The target is a DUF2188 domain-containing protein from unclassified Bacteroidota.

Target sequence: MSMRKFYTKKRGKSLASLAQQVEVAKFHVISGDSNWRVVSEGNVKAIKAFSTMEQAVTFAKVIAEKRTGEVVVHEDSGQIKDRITFTVAH

Starting antibody Fv, numbered sequentially along each chain: VH: EVQLVESGGGLVQPGGSLRLSCAASGFTIKDTYIHWVRQAPGKGLEWVASIFPIISLTYYADSVKGRFTISADTSKNTAYLQMNSLRAEDTAVYYCARDRFDEDEDNGGMAYWGQGTLVTVSS VL: DIQMTQSPSSLSASVGDRVTITCRASQSNIDGVAWYQQKPGKAPKLLIYSATSLQSGVPSRFSGSRSGTDFTLTISSLQPEDFATYYCQQGQKAPLTFGQGTKVEIK

Here is the predicted structure of the unmutated complex.
Amino acid sequence: MSMRKFYTKKRGKSLASLAQQVEVAKFHVISGDSNWRVVSEGNVKAIKAFSTMEQAVTFAKVIAEKRTGEVVVHEDSGQIKDRITFTVAH
Amino acid sequence: EVQLVESGGGLVQPGGSLRLSCAASGFTIKDTYIHWVRQAPGKGLEWVASIFPIISLTYYADSVKGRFTISADTSKNTAYLQMNSLRAEDTAVYYCARDRFDEDEDNGGMAYWGQGTLVTVSS
Amino acid sequence: DIQMTQSPSSLSASVGDRVTITCRASQSNIDGVAWYQQKPGKAPKLLIYSATSLQSGVPSRFSGSRSGTDFTLTISSLQPEDFATYYCQQGQKAPLTFGQGTKVEIK
């Protein structure tokens, strides 16, 4: 089976609003003091940290693709900077 | 150096409200999970709620959904548990706890705990 | 919801004994299991995380193991300070759940 990647950029929603509205596999990429962290929604699994945003996003994309989910990249404020959605297409 | 200090416990009548605070020091709460865990007298541990503050990601036990609200004020480095419509079965010592964190994906488990604050719901 | 069924509920042992406490997850694919020690009037203390990893500062006589959905805490040679109540916990999926506890008492 092949999967086609599709991603979108969405603006401005707080994560609390998204968590209350939608039960999808979401992986949040958050800037820490000296690292970048991936936080999984729905599964309160351990936080994983990386030295660069690119590493964190790459890791998050691998697991989000397997689960047909999305990666949400956040600014330091918590606001959504970018969103990458994986869907199955014919 | 990591410390969590709970406050706000006390005696309250059924149907009443209390707000618990969890003041953190030695780390910044904004980018870690903070949990509330309670223990009724002579009973086991029961998870109540969790928050990841910077993104306001929250989870609740079914027994408290709709009655309790977890929140955080990152400027005060403090998490809160607002407890409404309290019942006798909510009587417990309430702990706040932080997940273990280092730089790998095995950051499970609650490594840091406060000493707890007692909530008694009784007429 | 993932239930963590802990056994035994209590046990009596002597200093120097090997003690084994078992916890069963109601679902497979759970690997985020932690073990805690709690003494009366005190907050729980993390012993083991991720089923088998020893938390910093915890004596090496404590170990965790896993076989499928069965998780085991072992104390290889019980010491006087180890008389306490022990809890397993899955911290992987909400709702987070604890086992019922095992009280380890002096014989």

Every structure and every effect on binding here comes from computation, not experiment.

## Heavy D31K

Taken alone, heavy D31K is predicted to bind the target more tightly than its parent, the starting design. In CDR-H1, the aspartate lies against target R37, with a salt bridge and a backbone hydrogen bond. Lysine changes partners: it hydrogen bonds to the side chain and backbone of target S31 and forms a salt bridge with target D76. Its length and positive charge presumably bring that acidic loop residue within reach.

The pose shifts too. Light A94 gains a backbone hydrogen bond with target G42, while heavy Y33 and F52 leave target V39, and F52 also leaves target I47. This mutant becomes the parent.

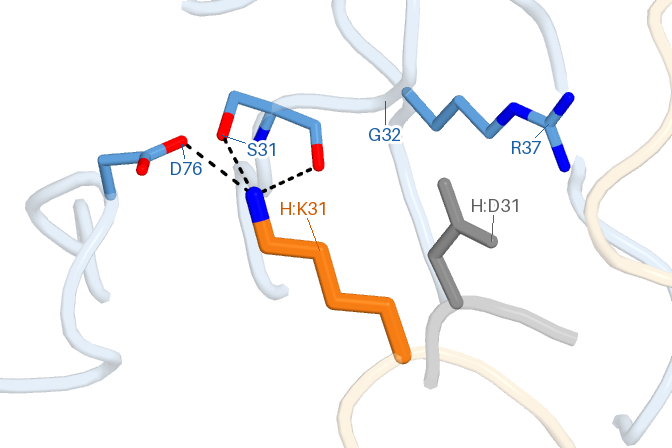
Heavy D31K with target S31, G32, R37 and D76, showing the old side chain in gray, the new one in orange and the target's residues in blue. Dashes in these pictures mark polar contacts in a single prediction; only those that persist from model to model count as bonds in the text.

## Heavy F101Y and D104Y

With heavy F101Y and D104Y, both in CDR-H3, the predicted hold on the target is essentially unchanged. F101 only grazes target R37, whereas tyrosine settles against it and hydrogen bonds to target N35. Position 104 trades a faint contact with target N35 for one with target K48. A new hydrogen bond, then, does not guarantee a gain, and we keep the parent.

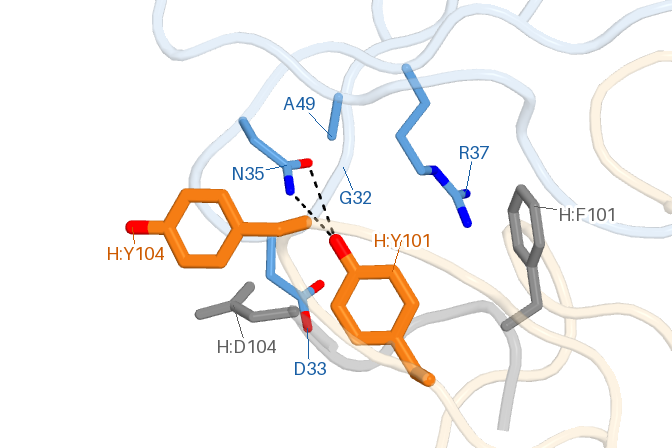
Heavy F101Y and D104Y near target N35, R37 and A49, with the old binder laid onto the new pose.

## Heavy D106S

Against the target, heavy D106S makes for about the same predicted binding. The CDR-H3 aspartate just brushes target K45, and serine brushes K45 and A46. With no salt bridge to lose, removing the charge seems to cost little. The parent stays.

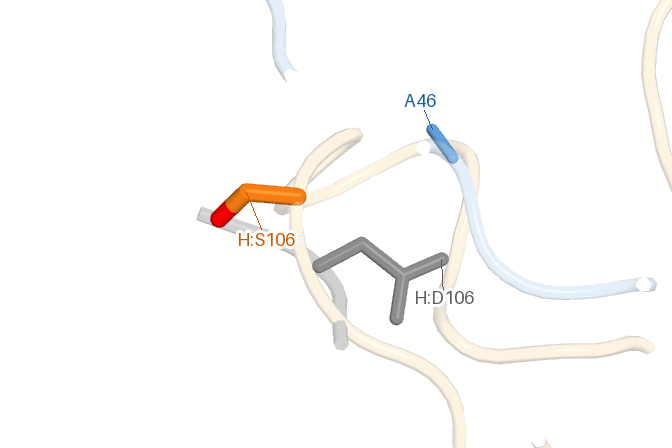
Heavy D106S near target A46, with the old binder laid onto the new pose.

## Heavy D102Y

The heavy D102Y mutant is expected to bind about as well as the parent. This CDR-H3 aspartate sits at the fringe of target R37, and the tyrosine only skims R37 and D33. The larger ring apparently finds no surface to settle on, so we leave it behind.

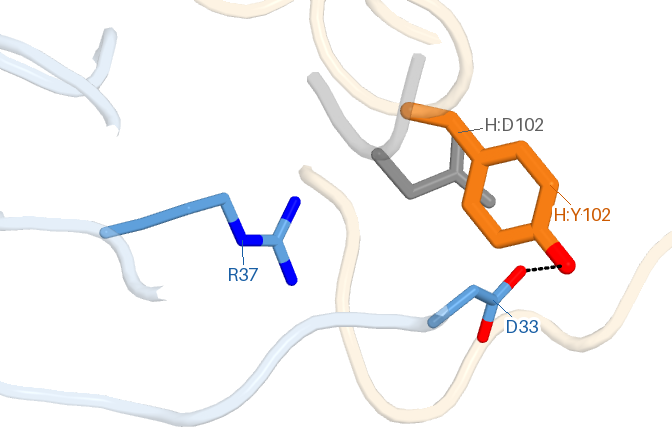
Heavy D102Y with target D33 and R37.

## Heavy Y33F and F101Y

Together, heavy Y33F and F101Y give a mutant predicted to bind the target more tightly than the parent. In CDR-H1, position 33 loses its hydroxyl but keeps its ring against target V44, plausibly a good match for that nonpolar side chain. Y101 goes beyond the glancing contact of phenylalanine to rest on target R37.

Around them, heavy H35 meets target V44, heavy Y59 meets target N43, and light Q92 gains a backbone hydrogen bond with target K45. Heavy K31 loses its bond to the backbone of target S31, and heavy I54 leaves target I30. Neither substitution is tested alone, so the credit goes to the pair, and both enter the parent.

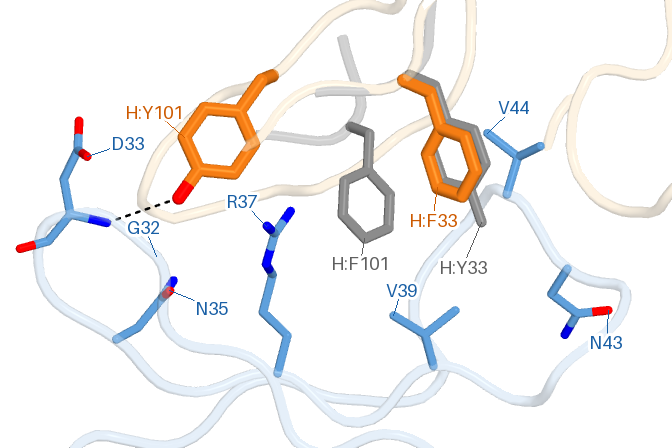
Heavy Y33F and F101Y with target residues including N35, R37, V39 and V44.

## Heavy D104Y and D106S

With heavy D104Y and D106S, the modelled hold on the target loosens. Position 104 has no lasting target contact as either residue. At 106, a faint contact with target K45 becomes a hydrogen bond from the serine's backbone, but light Q92 loses its own backbone bond to K45. That exchange may be unfavorable, though we cannot yet separate the substitutions. Neither is kept.

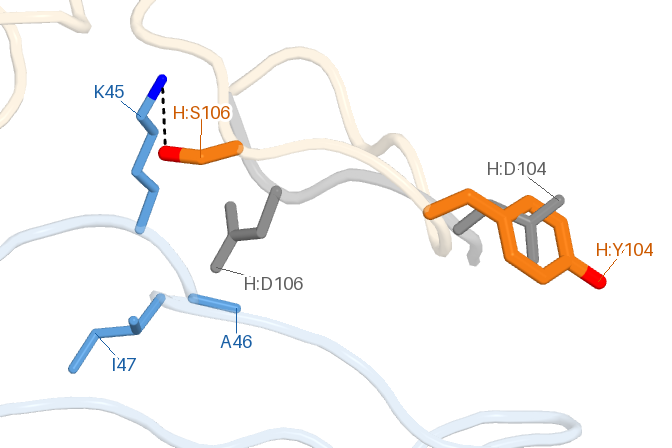
Heavy D104Y and D106S near target K45, A46 and I47, with the old binder laid onto the new pose.

## Heavy D106S on the Y33F, F101Y parent

Heavy D106S by itself makes for a binder predicted to match the parent. Serine, like aspartate, only grazes target K45. Light D31 picks up a salt bridge with that lysine, with no evident net benefit. The parent stays, and suspicion for the previous loss moves toward D104Y.

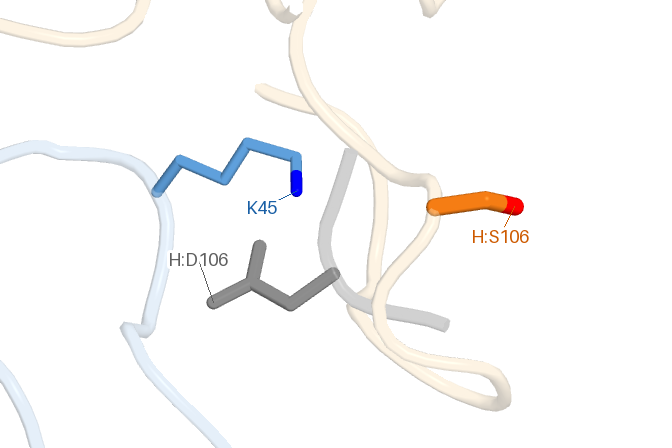
Heavy D106S near target K45, with the old binder laid onto the new pose.

## Heavy D104Y

The heavy D104Y mutant binds the target worse, according to the prediction. The aspartate has no stable target contact, and tyrosine merely brushes target A49. So this substitution is enough to cause a loss on this parent, although the contacts do not tell us why. We set it aside.

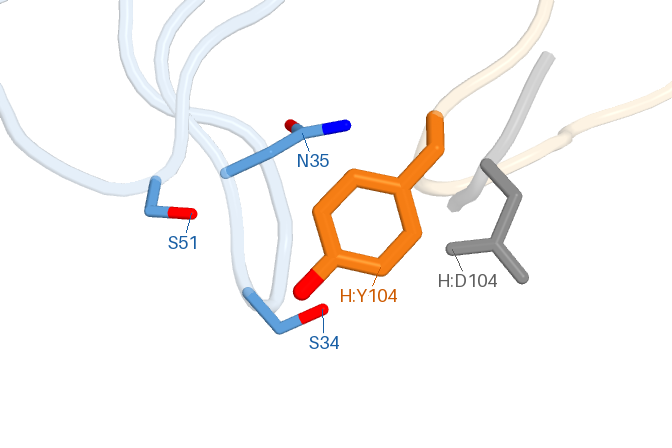
Heavy D104Y with target S34, N35 and S51.

## Heavy F52L and D106S

The mutant with heavy F52L and D106S is predicted to bind more tightly than the parent. In CDR-H2, F52 lies against target I30, which the smaller leucine scarcely reaches. S106 makes only faint contact with target V44 and K45. The gains appear at heavy K31, which now rests against target G32, hydrogen bonds to its backbone, and uses its own backbone to bond with target R37.

Since D106S alone is neutral on this same parent, F52L is the likelier cause, perhaps by giving CDR-H1 room to settle, though it may need the serine. Both go forward into the new parent.

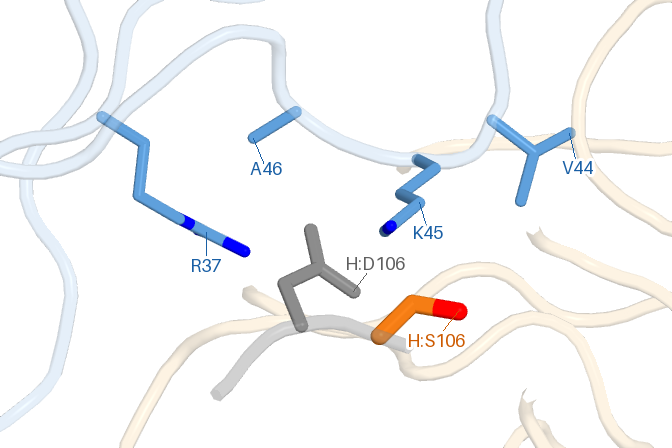
Heavy D106S with target R37, V44, K45 and A46.

## Heavy D104Y and N107D

With heavy D104Y and N107D, the computed hold on the target loosens. Position 104 moves from grazing target N35 to a backbone hydrogen bond with target A49, and heavy L52 closes on target I30. Position 107, also in CDR-H3, makes no steady contact before or after. These contacts do not explain the loss, and we keep the parent.

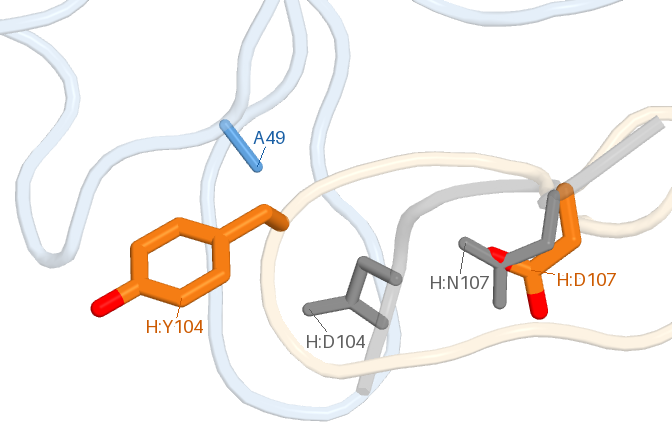
Heavy D104Y and N107D near target A49, with the old binder laid onto the new pose.

## Light G32A

Against the target, light G32A makes for a binder with about the same predicted strength. The CDR-L1 glycine has no persistent contact, and the added methyl group just reaches target K45. That is probably too little surface to matter, and the glycine stays.

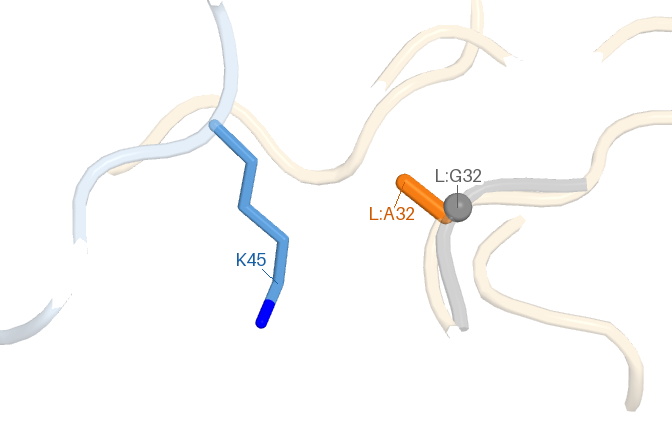
Light G32A with target K45.

## Heavy K31N and S106D

The mutant with heavy K31N and S106D is predicted to bind worse. Asparagine keeps the contact with target G32 and the backbone bond to target R37, and adds a hydrogen bond to target D33. But, shorter and uncharged, it gives up lysine's salt bridge with target D76 and its bonds to target S31 and the G32 backbone. D106 loses serine's faint contacts with target V44 and K45.

Heavy K30 bonds to the backbone of target D76, heavy F33 reaches target V39 and heavy L52 meets target I30, yet these do not compensate. Losing lysine is the plausible cause, though it is not isolated. The parent stays.

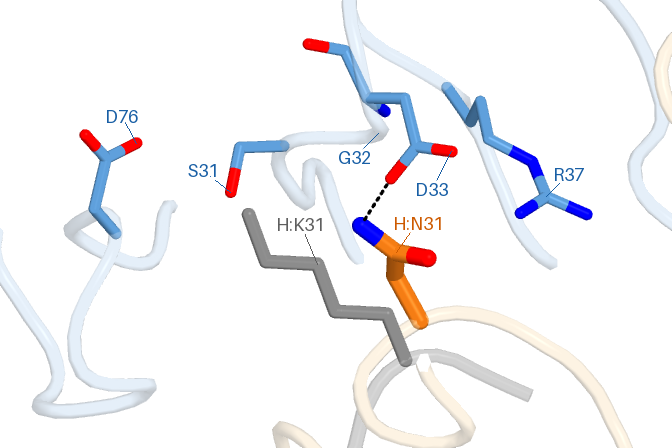
Heavy K31N with target S31, G32, D33, R37 and D76.

## Heavy D99S and D104Y

Combined, heavy D99S and D104Y give a mutant expected to bind about as tightly as the parent. In CDR-H3, position 99 skims target V44 as either residue, while position 104 loses its slight contact with target N35. Notice that D104Y comes with no penalty here, so its effect seems to depend on the surrounding sequence. We carry neither forward.

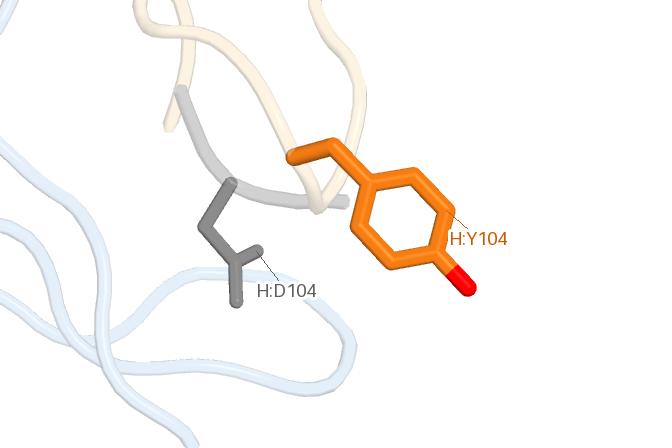
Heavy D104Y, with the old binder laid onto the new pose and no target residue close enough to draw.

## Heavy F33K and Y59I

With heavy F33K and Y59I, the predicted hold on the target loosens sharply. Lysine still lies against target V44, but brings a charge beside a nonpolar side chain. In CDR-H2, Y59 covers target G42, N43 and V44 and hydrogen bonds to the backbones of G42 and N43. Isoleucine, with neither ring nor hydroxyl, retains only the contact with G42.

Light Q92 also loses its backbone bond with target V44 and its packing against target K45, and heavy K31 loses its bond to target G32. The grip on the target's G42 to K45 loop seems to suffer, through either substitution or both. We keep the parent.

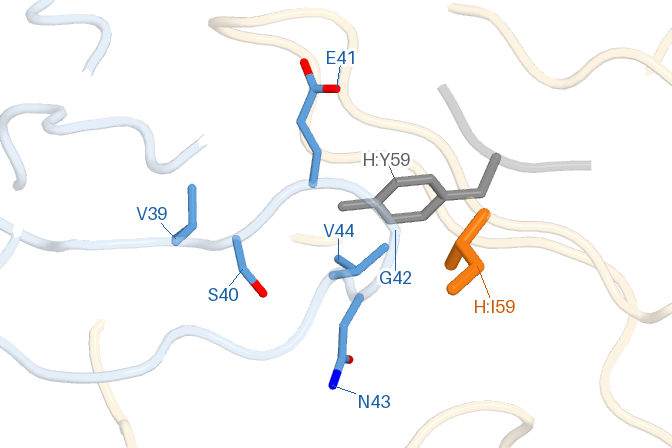
Heavy Y59I beside the target stretch from V39 to V44.

## Heavy I55Q and E103Y

Against the target, heavy I55Q with E103Y makes for a far worse binder in the prediction. In the parent, I55 of CDR-H2 nestles against target H28, I30 and H74, all on strands, while E103 of CDR-H3 only brushes target S34 and N35. The mutant cannot be placed reliably, so we have no new contacts to read. A polar glutamine may suit that patch poorly, but E103Y could contribute too. Both are dropped.

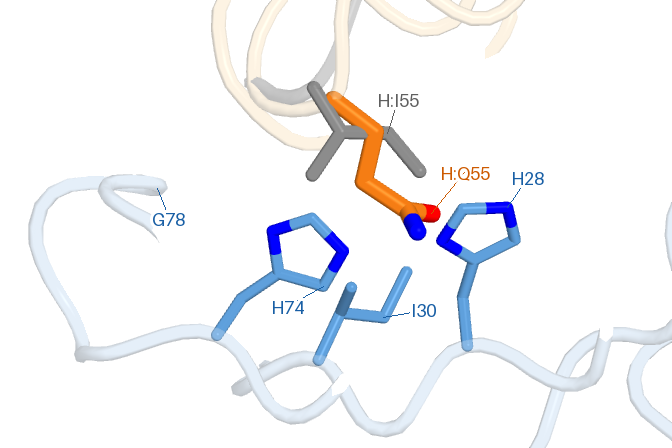
Heavy I55Q with target H28, I30, H74 and G78, the mutant laid onto the parent's pose.

## Heavy I54L and Y59R

The mutant with heavy I54L and Y59R is expected to bind much worse. In CDR-H2, I54 lies against target S77 and G78, and leucine trades S77 for target I30. Arginine at 59 still touches target V44 and hydrogen bonds to the backbones of target E41 and G42, but loses tyrosine's bond to N43 and its packing against G42 and N43.

Heavy F33 gains target V39 and K45, and heavy L52 gains V39, while heavy K31 loses its bond to target G32 and light Q92 its bond to target V44. A flexible arginine may be a poor stand-in for the ring, though I54L could share the blame. The parent stays.

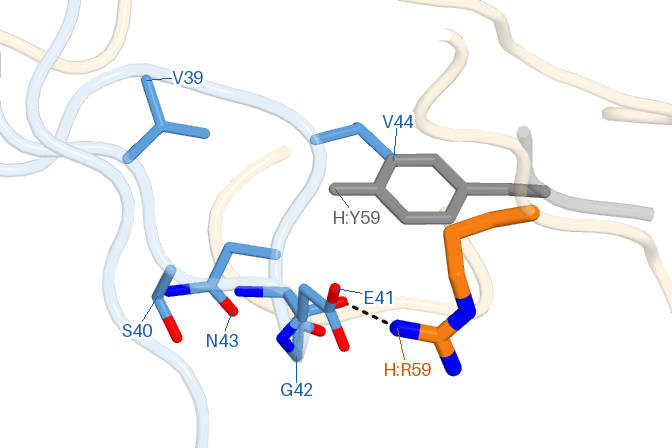
Heavy Y59R with target residues including E41, G42, N43 and V44.

## Heavy H35D and I54P

Together, heavy H35D and I54P give a mutant predicted to bind far less tightly than the parent. In CDR-H1, H35 rests against target V44, whereas aspartate forms a salt bridge with target K45. Proline at 54 keeps only a trace of isoleucine's contact with target S77 and G78.

The pose shifts. Heavy K30 gains a salt bridge with target D76, and heavy F33 moves from target V44 to K45 and I47. Heavy Y59 loses both V44 and its bond to target N43. The new charge pairs apparently cannot replace the packing around V44, though we cannot divide the loss between the substitutions. Neither is kept.

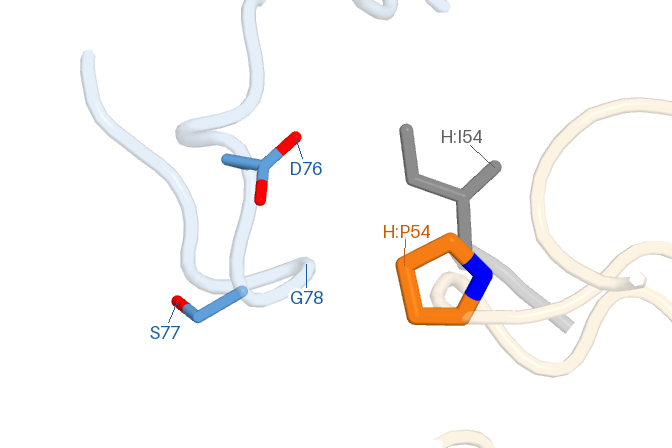
Heavy I54P near target D76, S77 and G78, with the old binder laid onto the new pose.

## What this target wants

The best design carries heavy D31K, Y33F, F52L, F101Y and D106S, with the light chain unchanged. It is predicted to bind far better than the starting design, and its interface is modelled with confidence.

Final sequence: VH: EVQLVESGGGLVQPGGSLRLSCAASGFTIKKTFIHWVRQAPGKGLEWVASILPIISLTYYADSVKGRFTISADTSKNTAYLQMNSLRAEDTAVYYCARDRYDEDESNGGMAYWGQGTLVTVSS VL: DIQMTQSPSSLSASVGDRVTITCRASQSNIDGVAWYQQKPGKAPKLLIYSATSLQSGVPSRFSGSRSGTDFTLTISSLQPEDFATYYCQQGQKAPLTFGQGTKVEIK

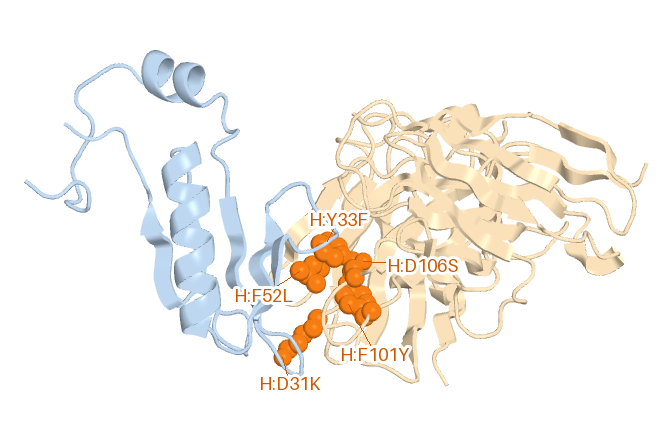
The whole final complex, with the target in pale blue, the binder in pale orange and the side chains that differ from the start as orange spheres.

The predictions favor a long, positive side chain at heavy 31, where lysine reaches target S31, G32 and D76. They favor enclosing target V44 with uncharged side chains: heavy F33, H35 and Y59, and light L96. Tyrosine at heavy 59 also bonds to that loop's backbone, as do the backbones of light Q92 and A94.

Elsewhere in CDR-H2, the favored side chains are aliphatic: I55 against target H28, I30 and H74, I54 against target S77 and G78, L57 against target E41, and probably leucine over phenylalanine at 52.

The predictions argue against charges at heavy 33, 35 or 59, replacing the tyrosine at 59, and disturbing either isoleucine, although all these warnings come from paired substitutions. CDR-H3 contacts the target only loosely in the best design, and tyrosine at heavy 104 never comes with a gain. Above all, the predictions favor preserving the fit around target V44 over adding hydrogen bonds or salt bridges at its expense.